# Minibinder design against TnpV

The target is the transposon-encoded protein TnpV from Bacillota.

Target sequence: MDMPKHITDEKTGISYTLQGDYYLPNLVLLEQEHYELGRFARLKYRYLQNCHKALLASMRVDCSLNRYLHEVDEECEEVFSRLVKELSEKEGVTEKLKVNNQMEWVRRMNSIRNRVEEIILKEYVYV

Starting binder: SMMAEIKRLIAQLPDEQRPKYREKAEAAERIIENGASEEEQRSLLEALLDIVEFALNEARRRERSPDELVERVLNGDDDAAASQ

A model of the two together, with the target as the first chain:
């Protein structure tokens, strides 16, 4: 039985994709695309838009932009998590400190996160 | 010259990437030979240089693991240049 994989409701303009035995509206897929870019990917994209327009255009032509941004974001988040963990351990920002002096723990953890973010922006995003 | 620098950088790319960027450089040369203004030539070569430098930086970054950056930061080596 040949069912079309894609159909469009002419009244609304919404397209649907066949998923198993039923059609799902592609609005969900569009929203998912917007949320797939993480924070570092969005910052990298903005940086490219502002400072590397020819490079950005080239990546669109060869269809590599989204893959590249996703790869950058994954690497950034991995390094972010590791550095925050390692620095918090090294600097004594532990669960014990959190129980004993919660305000100091928050202050120190925020300082660590800010320092790590700055390093990652310099090494991976604003290059 | 800027084209000479671009070609030098292309030669440093991984073997599988070089033909793609050589083709881009050759296309740029044809545009210049067809009478591009000095401003157009500079704009074209600056764009190509940016694209090639990015490709080279990405190739070099992929050879380094995240472990190397983490170790540098934990040992303080990341700030060594700023401490000079």
């Amino acid at each position: 039985m040949d069912m079309p994989k894609h159909i469009t409701d002419e009244k609304t303009g919404i397209s649907y994709t066949l998923q198993g035995d039923y059609y799902l509206p592609n609005l969900v897929l569009l929203e998912q695309e917007h949320y797939e870019l993480g924070r570092f990917a969005r910052l990298k994209y903005r940086y490219l838009q502002n400072c590397h327009k020819a490079l950005l255009a080239s990546m669109r032509v060869d269809c590599s932009l989204n893959r590249y941004l996703h790869e950058v974001d994954e690497e950034c988040e991995e390094v972010f998590s590791r550095l925050v963990k390692e620095l918090s351990e090294k600097e004594g920002v532990t669960e014990k400190l959190k129980v004993n002096n919660q305000m100091e723990w928050v202050r120190r953890m925020n300082s660590i996160r800010n320092r790590v973010e700055e390093i990652i922006l310099k090494e991976y995003v604003y290059v | 010259s800027m084209m000479a620098e671009i070609k030098r950088l292309i030669a440093q790319l991984p073997d599988e990437q070089r033909p793609k960027y050589r083709e881009k450089a050759e296309a740029a040369e044809r545009i210049i030979e067809n009478g591009a203004s000095e401003e157009e030539q500079r704009s074209l070569l600056e764009a190509l240089l940016d694209i090639v430098e990015f490709a080279l930086n990405e190739a070099r970054r992929r050879e380094r693991s995240p472990d190397e950056l983490v170790e540098r930061v934990l040992n303080g080596d990341d700030d060594a240049a700023a401490s000079q």

All structures and binding outcomes here were predicted by computation, and none came from an experiment.

## 1. Ala47Arg/Asp50Asn

In the starting binder, the first template, Ala47 grazed target Ala54, and Asp50 lay against target His52 and hydrogen-bonded to it. The candidate was predicted to be very harmful. Neither new side chain held a contact, so losing the His52 bond probably contributed.

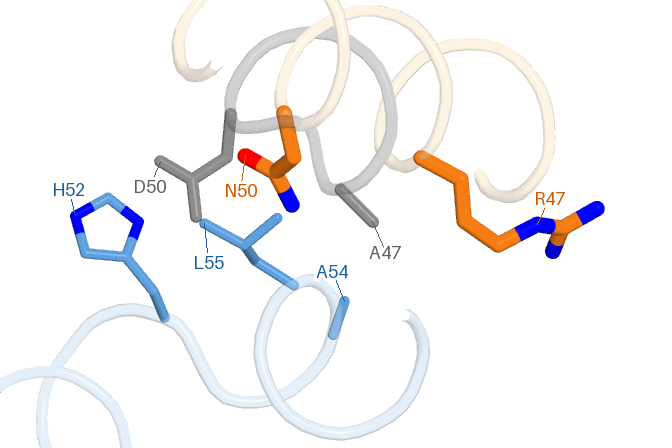
Asp50Asn and Ala47Arg near target His52, Ala54 and Leu55, with old side chains gray, new ones orange and target residues blue. These views use one predicted model apiece and draw its polar contacts as dashes; the description keeps to bonds found in a majority of the models.

## 2. Lys20Leu/Pro66Tyr/Asp67Asn

Binder Lys20 and Asp67 formed salt bridges with target Asp62 and Arg82, respectively, while Pro66 brushed target Glu75, Val79 and Tyr124. Predicted binding diminished sharply. The candidate could not be placed reliably on the target, perhaps because two charge pairs disappeared as a bulky ring arrived.

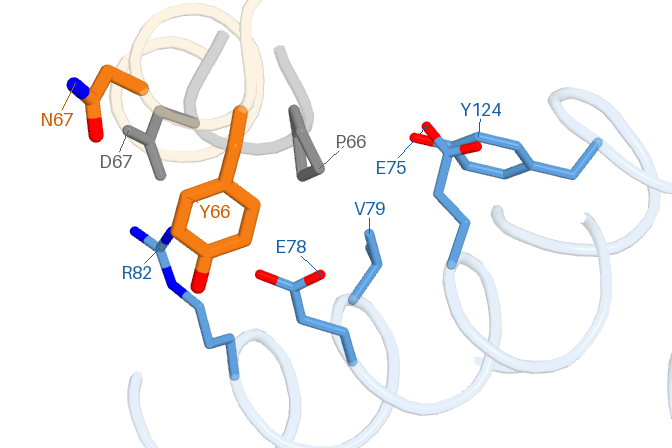
Pro66Tyr and Asp67Asn laid onto the template's pose, near target Glu75, Val79 and Arg82.

## 3. Ala28Val/Pro66Val

Binder Ala28, in helix 2, had no lasting target contact, and Pro66, in helix 4, made only the light ones just described. The modelled interface improved, and this candidate became the template.

Val66 settled against target Val79, a hydrophobic pairing that may explain the gain, although Val28, still out of contact, was not tested separately. The binder gave up Arg62's salt bridge to target Glu71 and Leu69's contact with target Ile119.

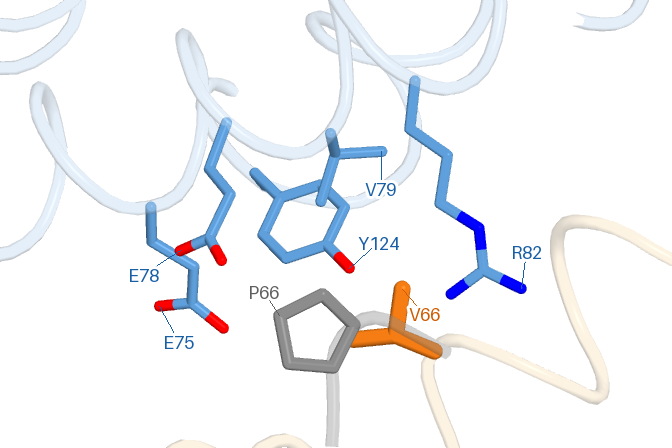
Pro66Val near target Glu78, Val79 and Tyr124.

## 4. Arg61Asn/Leu69Glu/Asp77Ser

Binder Arg61 paired with target Glu75 and leaned on target Tyr124. Leu69 lay against target Glu123 and Tyr124, and Asp77 sat in a loop with no regular partner. These substitutions were predicted to be severely harmful, leaving no dependable binding pose. Removing a positive charge and adding a negative one beside target glutamates was a plausible cause.

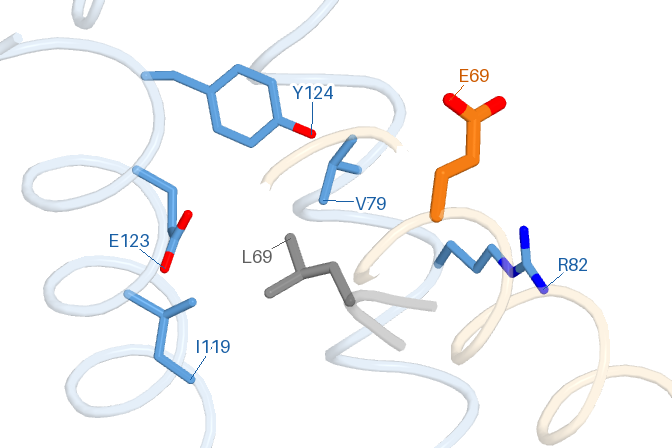
Leu69Glu laid onto the template's pose, near target Ile119, Glu123 and Tyr124.

## 5. Lys24Tyr/Ile51Gln/Leu69Phe

Binder Lys24 hydrogen-bonded to target Ser58, Ile51 covered target Ala54 and Leu55, and Leu69 met target Glu123 and Tyr124. The modelled interface deteriorated greatly.

The binder shifted, with Tyr24 resting on target Tyr16 and Gln51 only skimming target Leu24 and Ser58. Phe69 added contacts with target Val79 and Ile119, so the likelier costs were the lost Lys24 bond and a polar glutamine in a hydrophobic position.

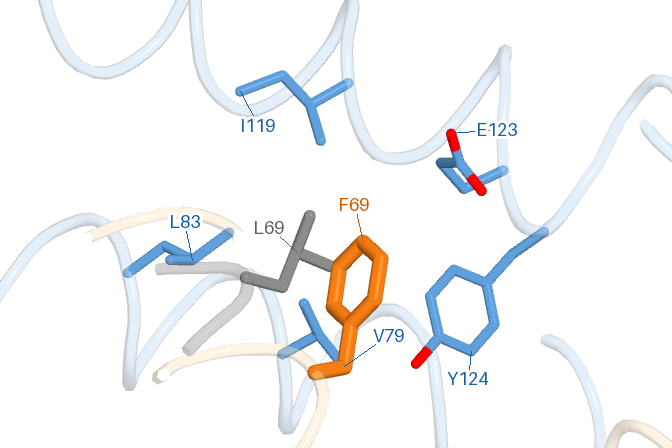
Leu69Phe near target Val79, Ile119, Glu123 and Tyr124.

## 6. Asp50Glu/Arg62Ile

Binder Asp50 hydrogen-bonded to target His52, while Arg62 only grazed target Tyr68 and Glu71 in this template. The pair was predicted to diminish binding substantially.

Glu50 kept the His52 interactions, and Ile62 made no lasting contact. These small changes did not explain so large a drop, though losing a positive charge near target Glu71 may have mattered.

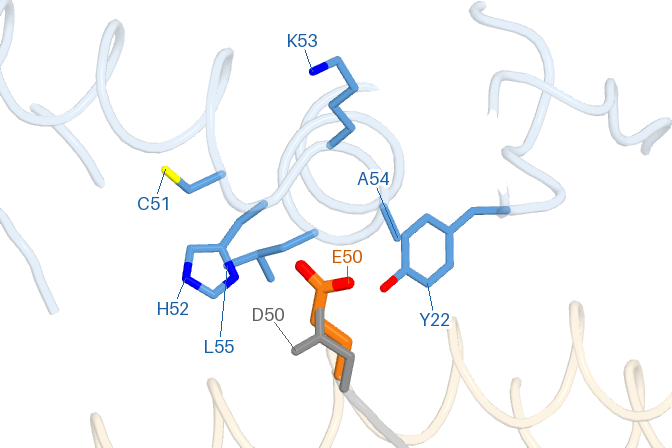
Asp50Glu near target His52, with the old binder laid onto the new pose.

## 7. Ile51Met/Glu58Asp/Leu69Met

Binder Ile51 rested on target Ala54 and Leu55, Glu58 hydrogen-bonded to target Tyr68, and Leu69 touched target Glu123 and Tyr124. Together the substitutions were predicted to boost binding, and all were carried forward.

Each new residue kept its predecessor's partners. Elsewhere, binder Phe54 reached target Val127, Val66 reached target Glu78 and Arg62 regained its bridge to target Glu71, while Val73 left target Leu87. The benefit may have come from a subtly better overall fit.

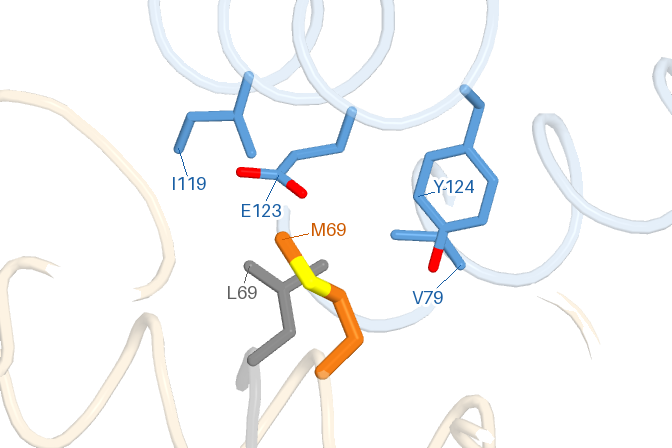
Leu69Met near target Glu123 and Tyr124.

## 8. Met51Gln/Met69Phe

Binder Met51 lay across target Ala54 and Leu55, and Met69 against target Glu123 and Tyr124. A large deterioration followed in the modelled interface.

Phe69 again extended to target Val79 and Ile119, but Gln51 retained only target Leu55, and binder Phe54 lost target Val127. Both Gln51 candidates had fared badly, suggesting that an amide suited this nonpolar patch poorly.

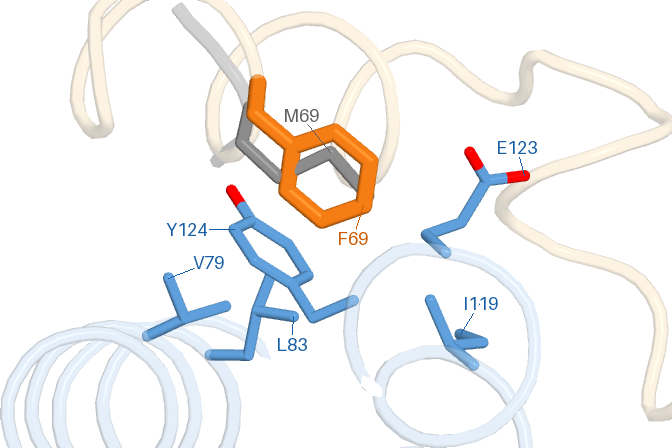
Met69Phe near target Val79, Ile119, Glu123 and Tyr124.

## 9. Phe54Val/Asp67Arg/Met69Phe

Binder Phe54 nestled among target Lys44, Leu48, His52, Leu55, Tyr68 and Val127. Asp67 paired with target Arg82, and Met69 touched target Glu123 and Tyr124. The combination was predicted to be very harmful.

The pose moved, Val54 reached only target Leu55, and Arg67 brought a like charge close to target Arg82. Lost packing and repulsion probably outweighed the wider reach of Phe69.

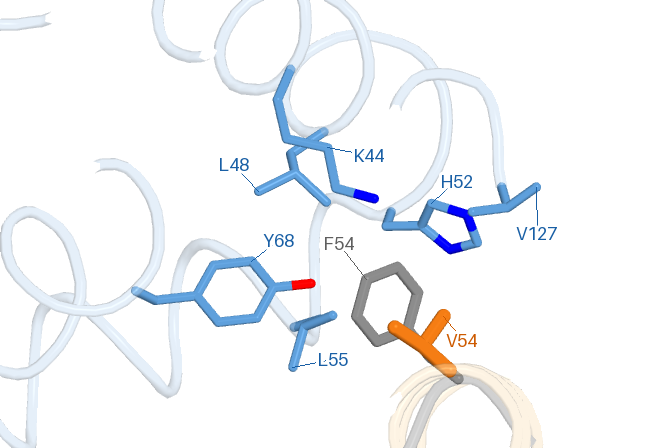
Phe54Val near target Leu48, His52, Leu55, Tyr68 and Val127.

## 10. Phe54Val/Arg62Lys

Binder Phe54 filled the site around target Leu48, Leu55 and Val127, and Arg62 bridged to target Glu71. Predicted binding fell steeply.

Val54 touched only target His52 and Leu55, and Lys62 merely brushed target Glu71. Valine was apparently too small for the site, and lysine kept arginine's charge without reproducing its salt bridge.

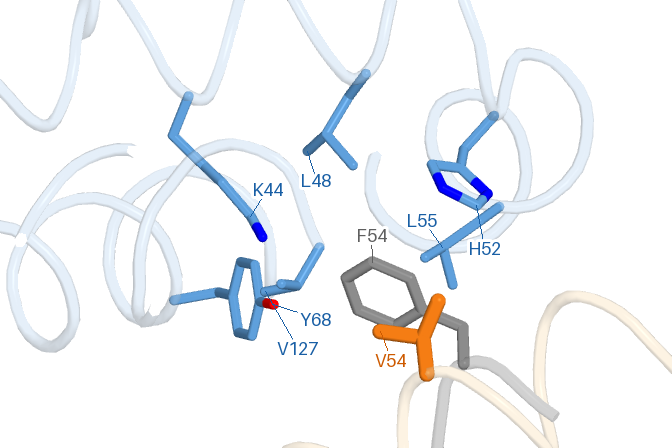
Phe54Val near target Leu48, His52, Leu55 and Val127.

## 11. Arg62Ile/Arg64Lys/Val66Pro

Binder Arg62 and the loop residue Arg64 paired with target Glu71 and Glu123, respectively, while Val66 lay against target Glu78 and Val79. The modelled interface deteriorated markedly.

Pro66 kept both of valine's partners, but Ile62 held none, Lys64 only grazed target Glu75, and binder Phe54 slipped off target Val127. The two missing salt bridges were the most likely cause.

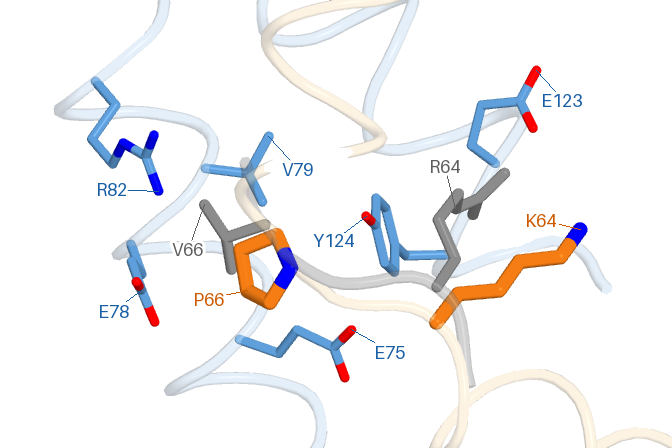
Val66Pro and Arg64Lys near target Glu75, Glu78, Val79 and Glu123.

## 12. Ala55Leu/Glu63Ala/Met69Phe

Binder Ala55 and Glu63, both in helix 3, had no stable contacts, and Met69 met target Glu123 and Tyr124. This set was predicted to be helpful and became the template.

The binder's new Leu55 pressed against target Leu55, Phe69 added target Val79 and Ile119, and Ala63 remained out of contact. Binder Tyr21 gained a hydrogen bond to target Ser58, although Asp50 lay less closely on target His52 and Phe54 left target Tyr68. Broader hydrophobic burial probably helped, and Phe69's earlier poor results may have reflected the substitutions accompanying it.

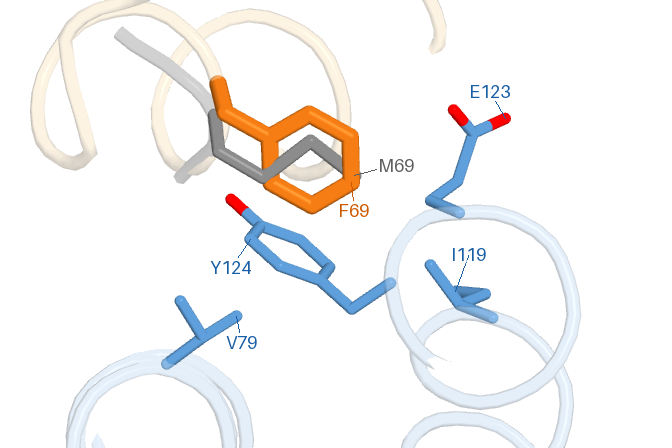
Met69Phe near target Val79, Ile119, Glu123 and Tyr124.

## 13. Arg62Thr/Phe69Met

Binder Arg62 bridged to target Glu71, and Phe69 spanned target Val79, Ile119, Glu123 and Tyr124. The changes were predicted to diminish binding.

Thr62 only skimmed target Glu75, and Met69 lost target Val79 and Ile119; either loss could account for the decline. Binder Arg72 took over the bridge to target Glu123 from Arg64.

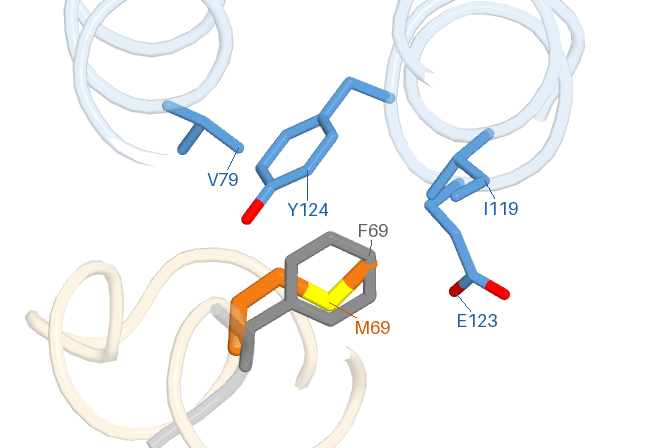
Phe69Met near target Val79, Ile119 and Tyr124, with the old binder laid onto the new pose.

## 14. Lys24Met/Leu55Ala/Phe69Glu

Binder Lys24 hydrogen-bonded to target Ser58, Leu55 touched target Leu55, and Phe69 occupied the patch around target Val79 and Ile119. The modelled interface became far worse.

The pose shifted, Ala55 lost contact, and both the Lys24 and Tyr21 bonds to target Ser58 disappeared. Glu69 hydrogen-bonded to target Tyr124 but left the hydrophobic residues uncovered, probably a poor exchange next to the negative target Glu123.

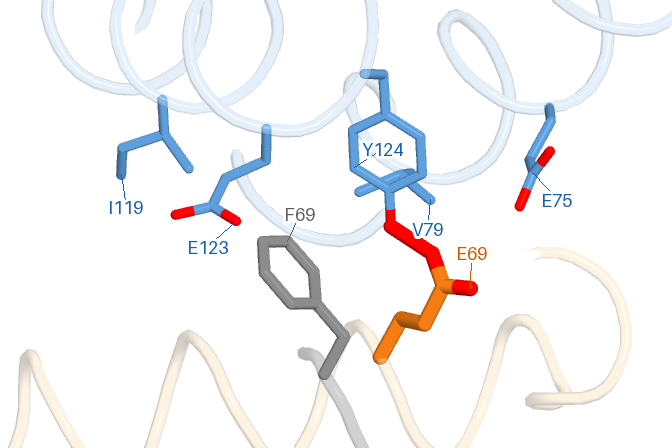
Phe69Glu near target Val79, Ile119, Glu123 and Tyr124.

## 15. Asp58Glu/Phe69Tyr

Binder Asp58 hydrogen-bonded to target Tyr68, and Phe69 touched target Val79, Ile119, Glu123 and Tyr124. The candidate was predicted to be harmful.

Glu58 kept its bond and added a salt bridge to target Lys44. However, Tyr69 lost target Ile119, binder Val66 left target Val79, and Arg64 lost target Glu123. The added hydroxyl may have disturbed the packing by more than new contacts could repay.

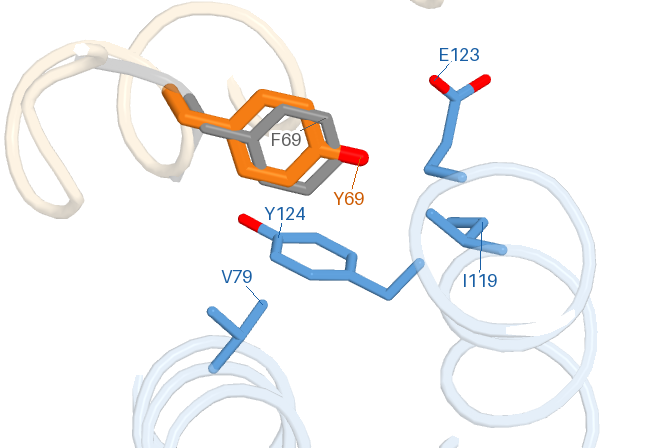
Phe69Tyr near target Val79, Ile119, Glu123 and Tyr124.

## 16. Phe54Leu/Leu55Ile/Val66Tyr

Binder Phe54 contacted target Leu48, His52, Leu55 and Val127, with binder Leu55 also on target Leu55 and Val66 on target Val79. Binding was predicted to diminish greatly.

Leu54 fell short of target Leu48, Ile55 kept its partner, and Tyr66 added target Arg82. Binder Phe69 lost target Ile119, and Tyr21 lost target Ser58. Shape seemed to matter as well as hydrophobicity, though no single substitution could be blamed.

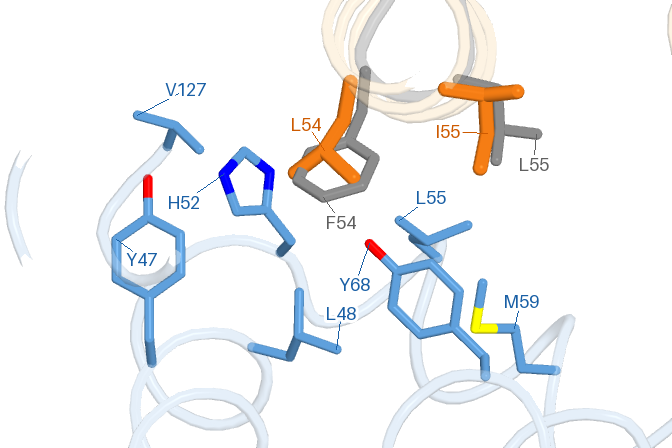
Phe54Leu and Leu55Ile near target Leu48, His52, Leu55 and Val127.

## 17. Glu39Ala/Leu55Ala/Arg62Lys

Binder Glu39 had no regular partner, Leu55 lay against target Leu55, and Arg62 paired with target Glu71. The modelled interface deteriorated.

Neither alanine held a contact, Lys62 again only grazed target Glu71, and binder Tyr21 lost its bond to target Ser58. The decline was consistent with useful roles for both binder Leu55 and Arg62.

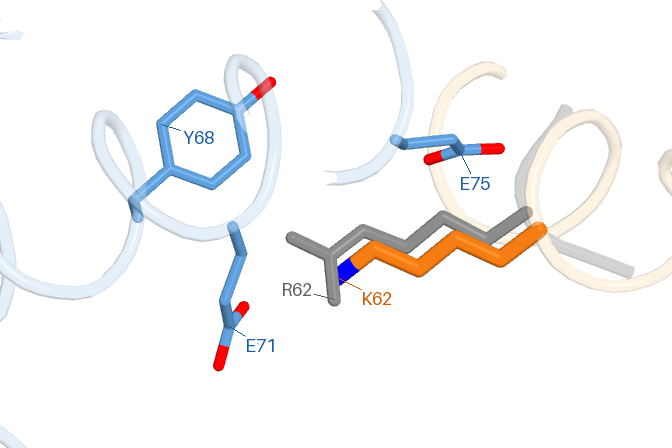
Arg62Lys near target Tyr68, Glu71 and Glu75.

## 18. Ala47Ile/Arg62Met/Leu74Phe

Binder Ala47 brushed target Ala54, and Arg62 bridged to target Glu71. Leu74 rested on target Glu86 and Leu87, its backbone hydrogen-bonded to target Lys90. The prediction was that these substitutions were very harmful.

Ile47 and Met62 made only glancing contacts, and Phe74 lay against target Lys90 without the hydrogen bond. The binder also lost Asp50's bond to target His52 and Arg61's bridge to target Glu75. Added nonpolar bulk apparently could not replace these polar links.

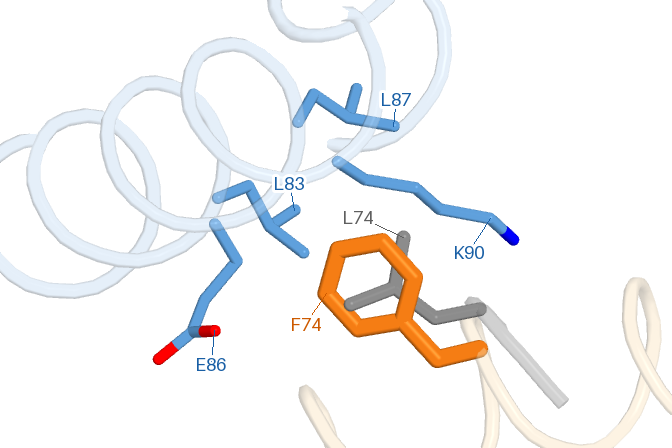
Leu74Phe near target Glu86, Leu87 and Lys90, with the old binder laid onto the new pose.

## 19. Phe54Asn/Arg62Glu/Arg64Asn

Binder Phe54 sat among target Leu48, His52, Leu55 and Val127, while Arg62 and Arg64 paired with target Glu71 and Glu123. Predicted binding dropped drastically, and no credible pose emerged. A small polar residue in the hydrophobic site, a reversed charge and another lost salt bridge probably all contributed.

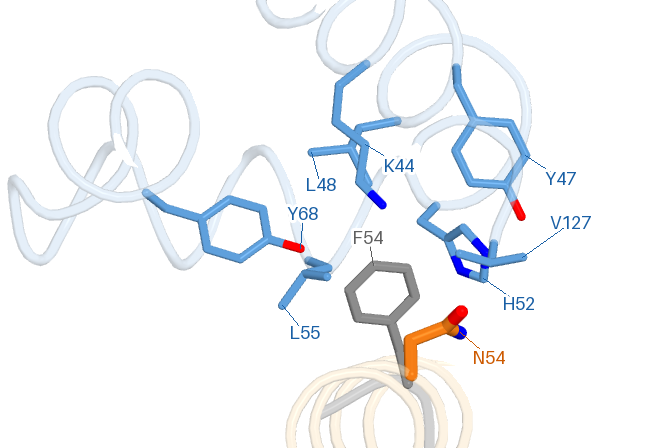
Phe54Asn laid onto the template's pose, near target Leu48, His52, Leu55 and Val127.

## The best design

Candidate 12 finished best, with a confidently modelled interface and predicted binding far better than the starting binder's. It carried Ala28Val/Ile51Met/Ala55Leu/Glu58Asp/Glu63Ala/Pro66Val/Leu69Phe.

Final binder: SMMAEIKRLIAQLPDEQRPKYREKAEAVERIIENGASEEEQRSLLEALLDMVEFLLNDARRRARSVDEFVERVLNGDDDAAASQ

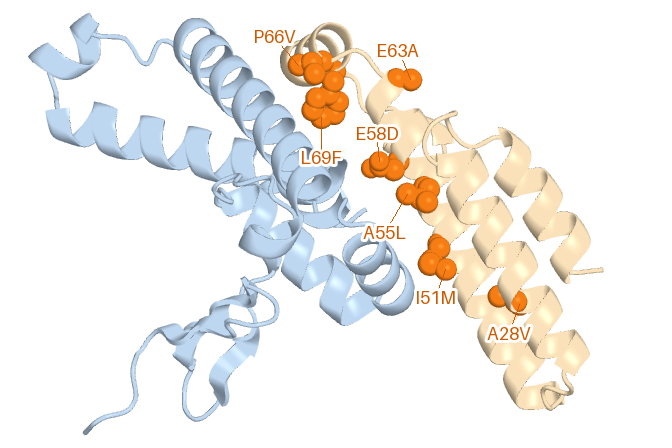
The final complex, with the target pale blue, the binder pale orange and side chains that differ from the start shown as orange spheres.

## What the predictions favor against TnpV

The predictions favor two hydrophobic anchors, although every candidate combined substitutions, so individual preferences remain inferences. On binder helix 3, Met51, Phe54 and Leu55 surround target Leu55, with the phenylalanine large enough to reach target Leu48 and Val127. On helix 4, Val66 meets target Val79, and Phe69 spans target Val79, Ile119 and Tyr124. Binder Val70, Val73 and Leu74 continue this surface over target Leu83 and Leu87.

Around these anchors, the predictions favor complementary charges. Binder arginines at 61, 62 and 64 face target Glu75, Glu71 and Glu123, while Asp67 faces target Arg82 and Lys20 faces target Asp62. Hydrogen bonds join binder Asp50 to target His52, Asp58 to target Tyr68, and Tyr21 and Lys24 to target Ser58.

The models argue against glutamine at binder position 51, smaller residues at 54, tyrosine at 66, glutamate or tyrosine at 69, and loss or reversal of the charge at 67. They also favor keeping Arg62, since every candidate that replaced it, even with lysine, fared worse.